The target was 5-formyltetrahydrofolate cyclo-ligase from Oceanobacillus.

Target sequence: MNKQILRKNMIQQLNELSQDRRKSIQSKQQHLLFHSHLWKNSLTIGITVSKGFEWDTKQIIQQGWKENKVIAVPKCNPIDKTMTYRQITSFEQLEVVYAGIEEPIMEHTSPLENELLGLCIVPGIVFDKNGYRIGFGGGYYDRILPSIQAPTLSICSEVQIISSIPKESHDLSVDYLLTETRIYGS

Starting minibinder sequence: RSEEVKKFQAWLNDLMQSGMSKEEIKKILKEKIKELDEKLKKGEKVEVQMKLAKLFYEVNFEKSK

All structures were modelled, and every effect on binding was predicted by scoring those models rather than measured.

## Mutant 1: K51H, F56S

The starting design served as the template, meaning the best design so far. In its third helix, Lys51 formed salt bridges with the target's Glu113 and Glu115 and lay against Leu116, while Phe56 rested on the target's Leu43. The modelled interface deteriorated sharply with K51H and F56S. The mutant could not be placed with confidence. Histidine is shorter than lysine and mostly uncharged, and serine offers little nonpolar surface, so either replacement could have been responsible.

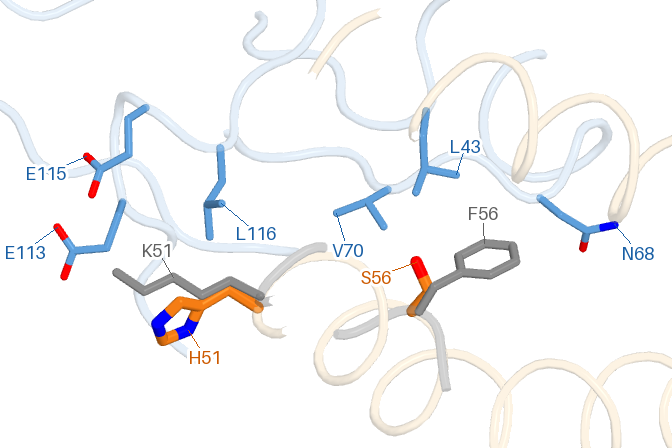
K51H and F56S near the target's Leu43, Glu113, Glu115 and Leu116, with old side chains gray, new ones orange and target residues blue. Here and below, any dashes link polar atoms that lie close in one sampled model; the text follows the consensus of the predictions, so the two can differ.

## Mutant 2: Q17Y, K51Y, K65T

Besides Lys51, these replacements altered Gln17 in the first helix, which hydrogen-bonded to the backbone of the target's Glu67, and the terminal Lys65, which only grazed the target's Thr89. Binding was predicted to weaken greatly. No reliable pose emerged. Tyrosine at 51 could not supply a positive charge to the target's glutamates, which was one plausible cause.

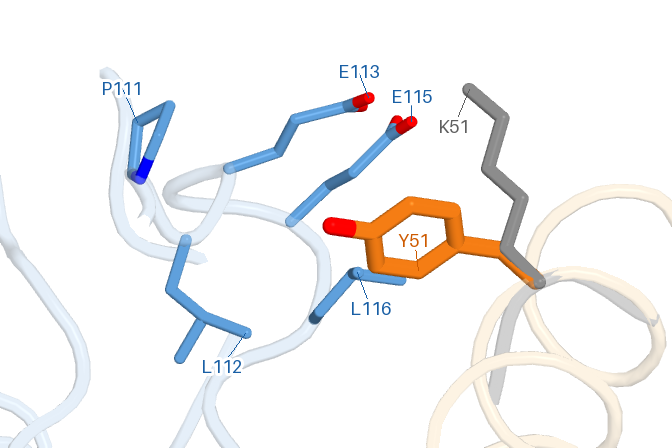
K51Y overlaid on the template's pose, beside the target's Glu113, Glu115 and Leu116.

## Mutant 3: A10V, K51Y, K65P

Here K51Y came with a proline at the binder's terminus and a replacement of Ala10, which sat against the target's Asn41 and shared a backbone hydrogen bond with it. The mutant was far inferior by the score. Its placement was uncertain. The recurrence of K51Y pointed to the lost salt bridges, although a branched valine might also have crowded Asn41.

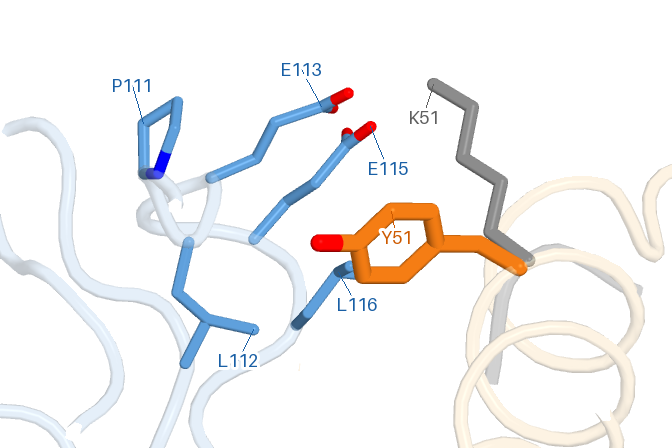
K51Y superimposed on the template's pose, with the target's Pro111, Leu112, Glu113, Glu115 and Leu116.

## Mutant 4: N13E, L52K

The binder's Asn13 hydrogen-bonded to the backbone of the target's Lys40, and Leu52 in the third helix leaned on the target's Leu116. Making both positions charged was predicted to destabilize the complex severely. The model settled on no dependable arrangement. Glutamate cannot donate a hydrogen bond to a backbone carbonyl, and lysine probably suited the nonpolar Leu116 poorly.

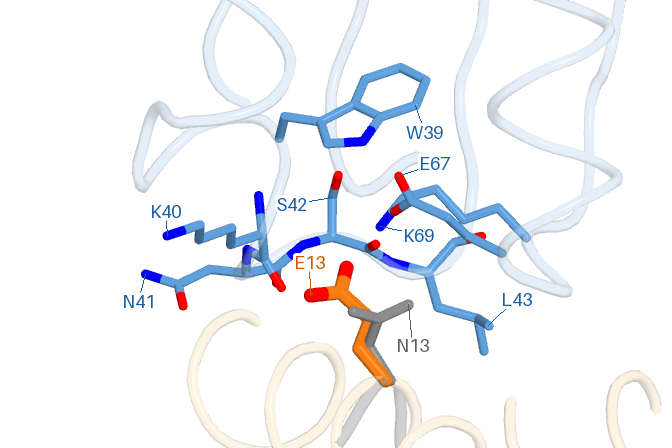
N13E laid onto the template's pose, near the target's Lys40, Asn41 and Leu43.

## Mutant 5: L12V, L55A, F56M

Leu12 and Phe56 of the binder both touched the target's Leu43, while Leu55 brushed the target's Thr44, Val70, Gln87 and Leu112. The replacements were expected to reduce affinity.

Val12 and Met56 still met Leu43, and Met56 also reached Val70, but the binder shifted. Its Glu58, Val59 and Asn60 picked up the target's Ser110, Thr89 and Asn68, respectively, while Val48 and Leu52 left the target's Glu115 and Leu116. Trimming the nonpolar face apparently let the third helix slide into a less favorable position.

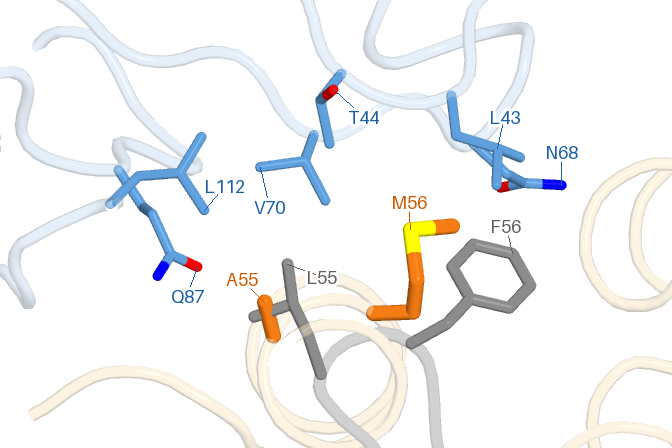
F56M and L55A among the target's Leu43, Thr44, Val70, Gln87 and Leu112.

## Mutant 6: Q17R, V48L, L55S

This mutant changed Gln17, the partner of the target's Glu67, along with the lightly engaged Leu55 and Val48, which lay against the target's Glu115. The modelled interface deteriorated.

Arg17 hydrogen-bonded to the target's Lys40 backbone and Asn41, Leu48 moved onto Glu113 and Leu116, and Ser55 bonded to Gln87. However, the binder's Leu12 lost its hold on Leu43. Exposed hydrogen bonds compete with water, so the new ones may not have repaid the loss of nonpolar contact.

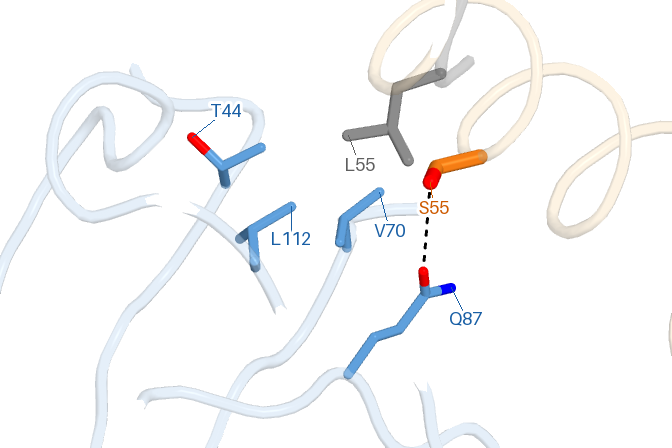
L55S beside the target's Thr44, Val70, Gln87 and Leu112.

## Mutant 7: N13R, F56Q

Both replacements fell on one side of the site, where the binder's Asn13 bonded to the target's Lys40 backbone and Phe56 covered Leu43. Predicted affinity was essentially unchanged, and the starting design remained the template.

Arg13 hydrogen-bonded to the target's Asn41 and lay along Asn41 and Leu43. Gln56 kept the Leu43 contact, and the binder's Met16 joined it. An aromatic ring at 56 was therefore dispensable in this setting, perhaps because Arg13 and Met16 supplied extra cover.

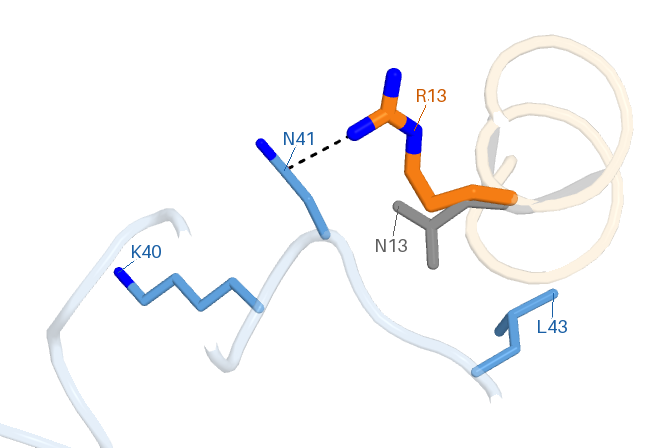
N13R near the target's Lys40, Asn41 and Leu43, with the old binder laid onto the new pose.

## Mutant 8: Q9H, L52M

Gln9 in the binder's first helix hydrogen-bonded to the backbone of the target's Leu43, Thr44 and Leu116, and also to the Thr44 side chain. Leu52 touched the target's Leu116. With histidine and methionine in their places, binding was predicted to weaken.

Met52 preserved its contact, but His9 merely rested against the target's Ser42 and Gly118. The vanished hydrogen bonds were the likelier cause, since a rigid ring cannot follow the same path as a flexible glutamine.

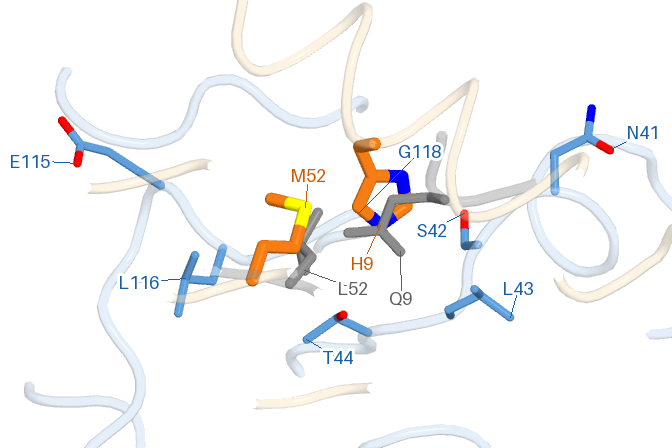
Q9H and L52M near the target's Ser42, Leu43, Thr44, Leu116 and Gly118.

## Mutant 9: A10D, K51W, F56Y

The binder's Ala10 adjoined the target's Asn41, Lys51 paired with Glu113 and Glu115, and Phe56 lay on Leu43. A large drop in affinity was expected from replacing them. The binder had no trustworthy pose. Tryptophan removed the charge at 51 and aspartate put a negative one close to the target's backbone, so the modest change to tyrosine could not be judged separately.

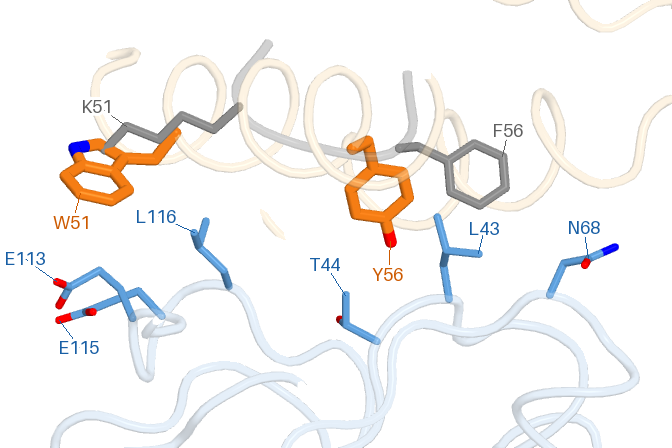
K51W and F56Y with the target's Leu43, Glu113, Glu115 and Leu116.

## Mutant 10: L12F, F56D, V59P

Leu12 and Phe56 flanked the target's Leu43, and the binder's Val59 made only glancing contact with the target's Gln87. By the score, the mutant was much inferior to the template. Its position on the target was unresolved. Aspartate is costly to bury against leucine, proline may have disrupted the third helix, and phenylalanine at 12 may have been too bulky.

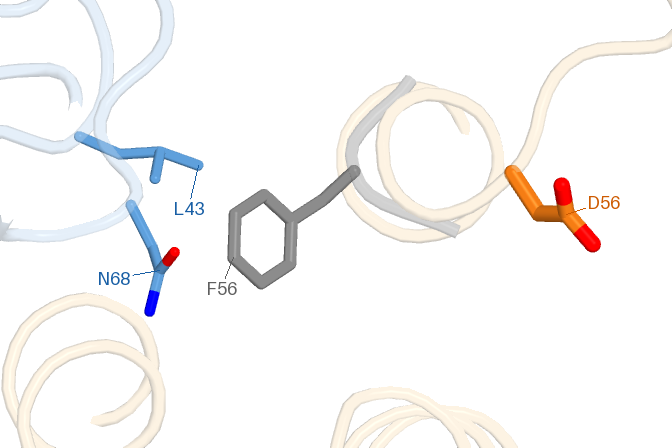
F56D overlaid on the template's pose, next to the target's Leu43 and Asn68.

## Mutant 11: N13R, V48I

Asn13, bonded to the target's Lys40 backbone, again became arginine, while Val48, beside the target's Glu115, became the slightly larger isoleucine. This pair was predicted to stabilize the complex, and the mutant became the template.

Arg13 stretched across the target's Asn41 and Leu43, and Ile48 stayed on Glu115. The pose shifted, letting the binder's Leu55 settle on the target's Leu112, while Arg1 and Met16 gained hydrogen bonds to Gln149 and Asn68, respectively. Compared with mutant 7, either retaining Phe56 or adding Ile48 could have made the difference.

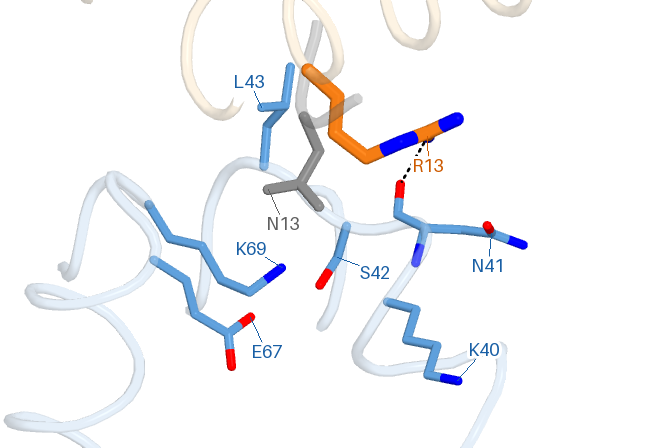
N13R alongside the target's Lys40, Asn41, Ser42 and Leu43.

## Mutant 12: Q9R, K26A, N60M

In the new template, Gln9 only skimmed the target's Leu43. Neither Lys26 in the second helix nor Asn60 in the third had a stable partner on the target. The modelled interface improved, and all three replacements were carried forward.

Arg9 hydrogen-bonded to the backbone of the target's Glu115, Leu116 and Leu117, and Met60 lay against Asn68. Ala26 made no lasting contact. The binder's Met16 moved from Asn68 to Leu43, Gln17 switched from the Glu67 backbone to that of Lys40, and Lys63 bonded to the target's Trp65 backbone. Arginine probably helped because its long reach and multiple donors suit clustered carbonyls, although its effect was not isolated.

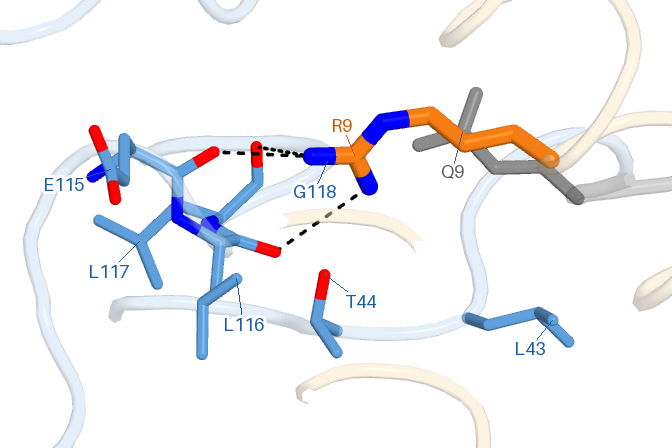
Q9R near the target's Glu115, Leu116, Leu117 and Gly118.

## Mutant 13: R1E, E23A, E47S

None of the binder's Arg1, Glu23 and Glu47 held a persistent target contact in the current template. Their replacement was expected to enhance affinity, and this mutant took over as the template.

Glu1 formed a backbone hydrogen bond with the target's Gln149, while Ala23 and Ser47 stayed unengaged. Such a bond does not require glutamate, so the contacts explained little of the gain.

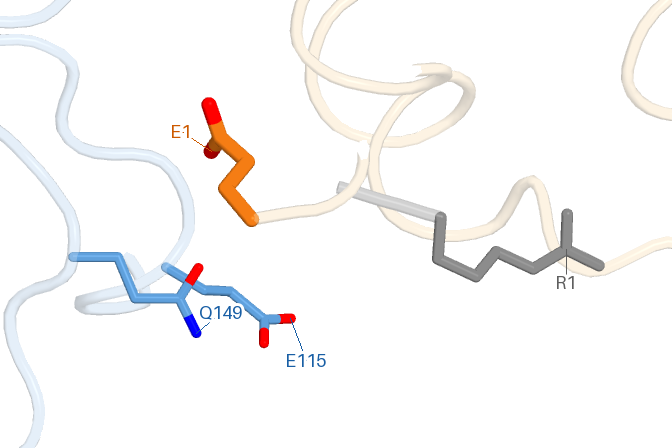
R1E near the target's Glu115 and Gln149, with the old binder superimposed on the new pose.

## Mutant 14: M16L, F56D

By now the binder's Met16 rested on the target's Leu43, and Phe56 spanned Leu43, Thr44 and Val70. The two replacements were predicted to weaken binding drastically. No convincing pose was found. M16L kept a nonpolar side chain, so suspicion fell mainly on F56D, shared with mutant 10, which brought a short, charged group to a largely hydrophobic patch.

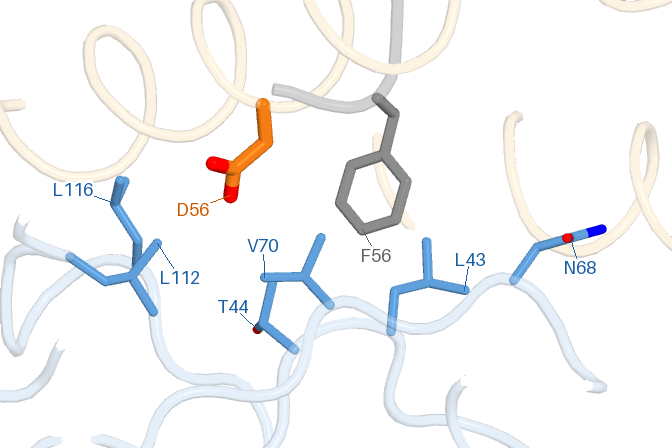
F56D laid onto the template's pose, among the target's Leu43, Thr44 and Val70.

## Mutant 15: E1I, L55Y, F56A

The binder's Glu1 bonded to the target's Gln149, Leu55 fitted against Val70 and Leu112, and Phe56 covered the neighboring patch around Leu43. The complex was predicted to be strongly destabilized. The mutant's placement was unreliable. Alanine probably left Leu43 underpacked, and a larger tyrosine at 55 may have crowded its own site without filling that gap.

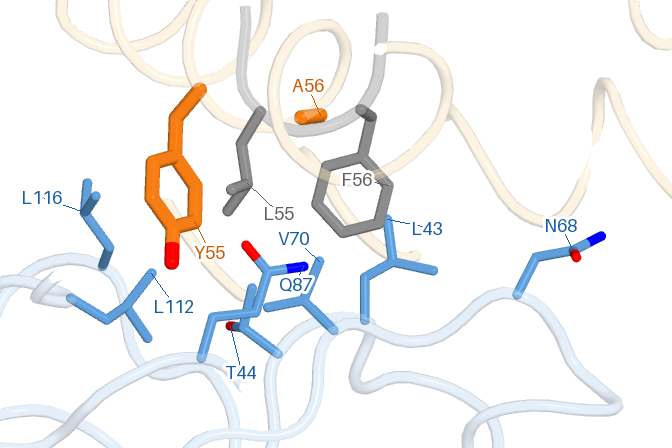
L55Y and F56A overlaid on the template's pose, with the target's Leu43, Thr44, Val70 and Leu112.

## Mutant 16: R9I, I25K, K51E

Arg9 held the target's backbone from Glu115 to Leu117, Lys51 paired with the target's Glu113 and Glu115, and Ile25 in the second helix had no regular target contact. The modelled interface deteriorated greatly.

Ile9 lost the hydrogen bonds and scarcely reached the target's Leu43. Glu51 kept only the Leu116 contact, and the binder's Leu55 came off Leu112. Reversing the charge at 51 probably turned attraction into repulsion, while Lys25, still unengaged, may have disturbed the binder's own fold.

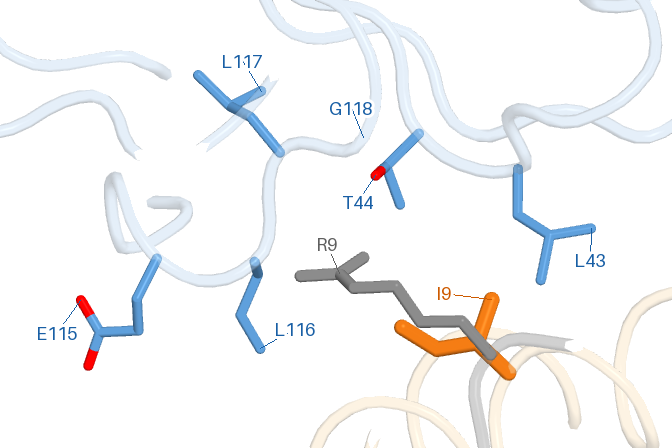
R9I beside the target's Leu43, Glu115, Leu116 and Leu117.

## Mutant 17: E1K, R13H, M60T

The binder's Glu1 bonded to the target's Gln149, Arg13 lay over Asn41 and Leu43, and Met60 touched Asn68. These replacements were expected to reduce affinity substantially.

Lys1 and Thr60 had no enduring contacts. His13 still met Asn41 and Leu43 and bonded to the target's Lys40 backbone, but the binder's Gln17 lost its bond there. Losses at the edges of the interface may have added up, although they did not clearly account for so large a decline.

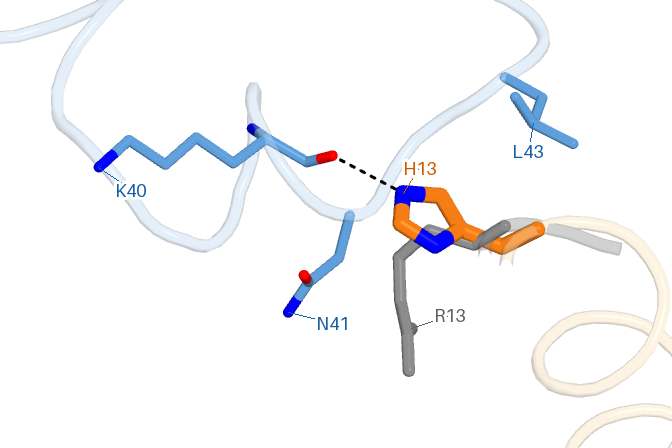
R13H next to the target's Lys40, Asn41 and Leu43.

## Final design and target preferences

Mutant 13 was the best overall. It carried R1E, Q9R, N13R, E23A, K26A, E47S, V48I and N60M, had a confidently modelled interface, and was far superior to the starting design by the score.

Final sequence: ESEEVKKFRAWLRDLMQSGMSKAEIAKILKEKIKELDEKLKKGEKVSIQMKLAKLFYEVMFEKSK

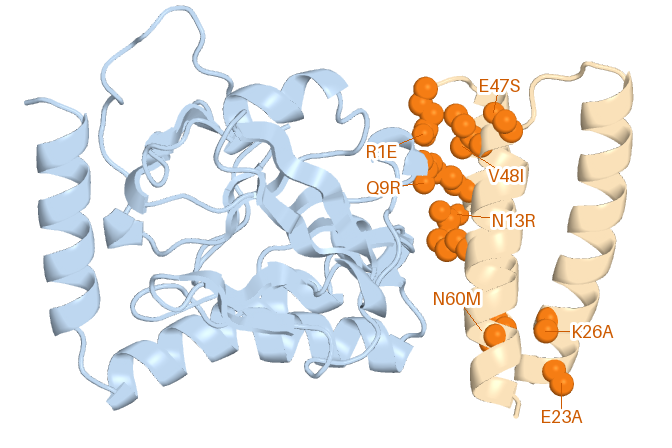
The final complex, with the target pale blue, the binder pale orange and side chains that differ from the start as orange spheres.

The predictions favored a binder that covered the target's Leu43 with Leu12, Met16, Phe56 and the long side chain of Arg13. Along the third helix, they favored nonpolar residues: Ile48 on the target's Glu115, Leu52 on Leu116, and Leu55 on Val70 and Leu112. The main polar anchors were a long hydrogen-bond donor at 9, with arginine reaching the target's Glu115 to Leu117 backbone, and a positive Lys51 facing Glu113 and Glu115. The binder's Glu1, Gln17, Met60 and Lys63 added contacts around the rim.

The predictions disfavored mutants with aromatic or acidic residues at 51, histidine or isoleucine at 9, lysine at 52, or small or acidic residues at 56, although glutamine at 56 was tolerated alongside Arg13. Every replacement was made together with others, so these preferences remained inferences from combinations.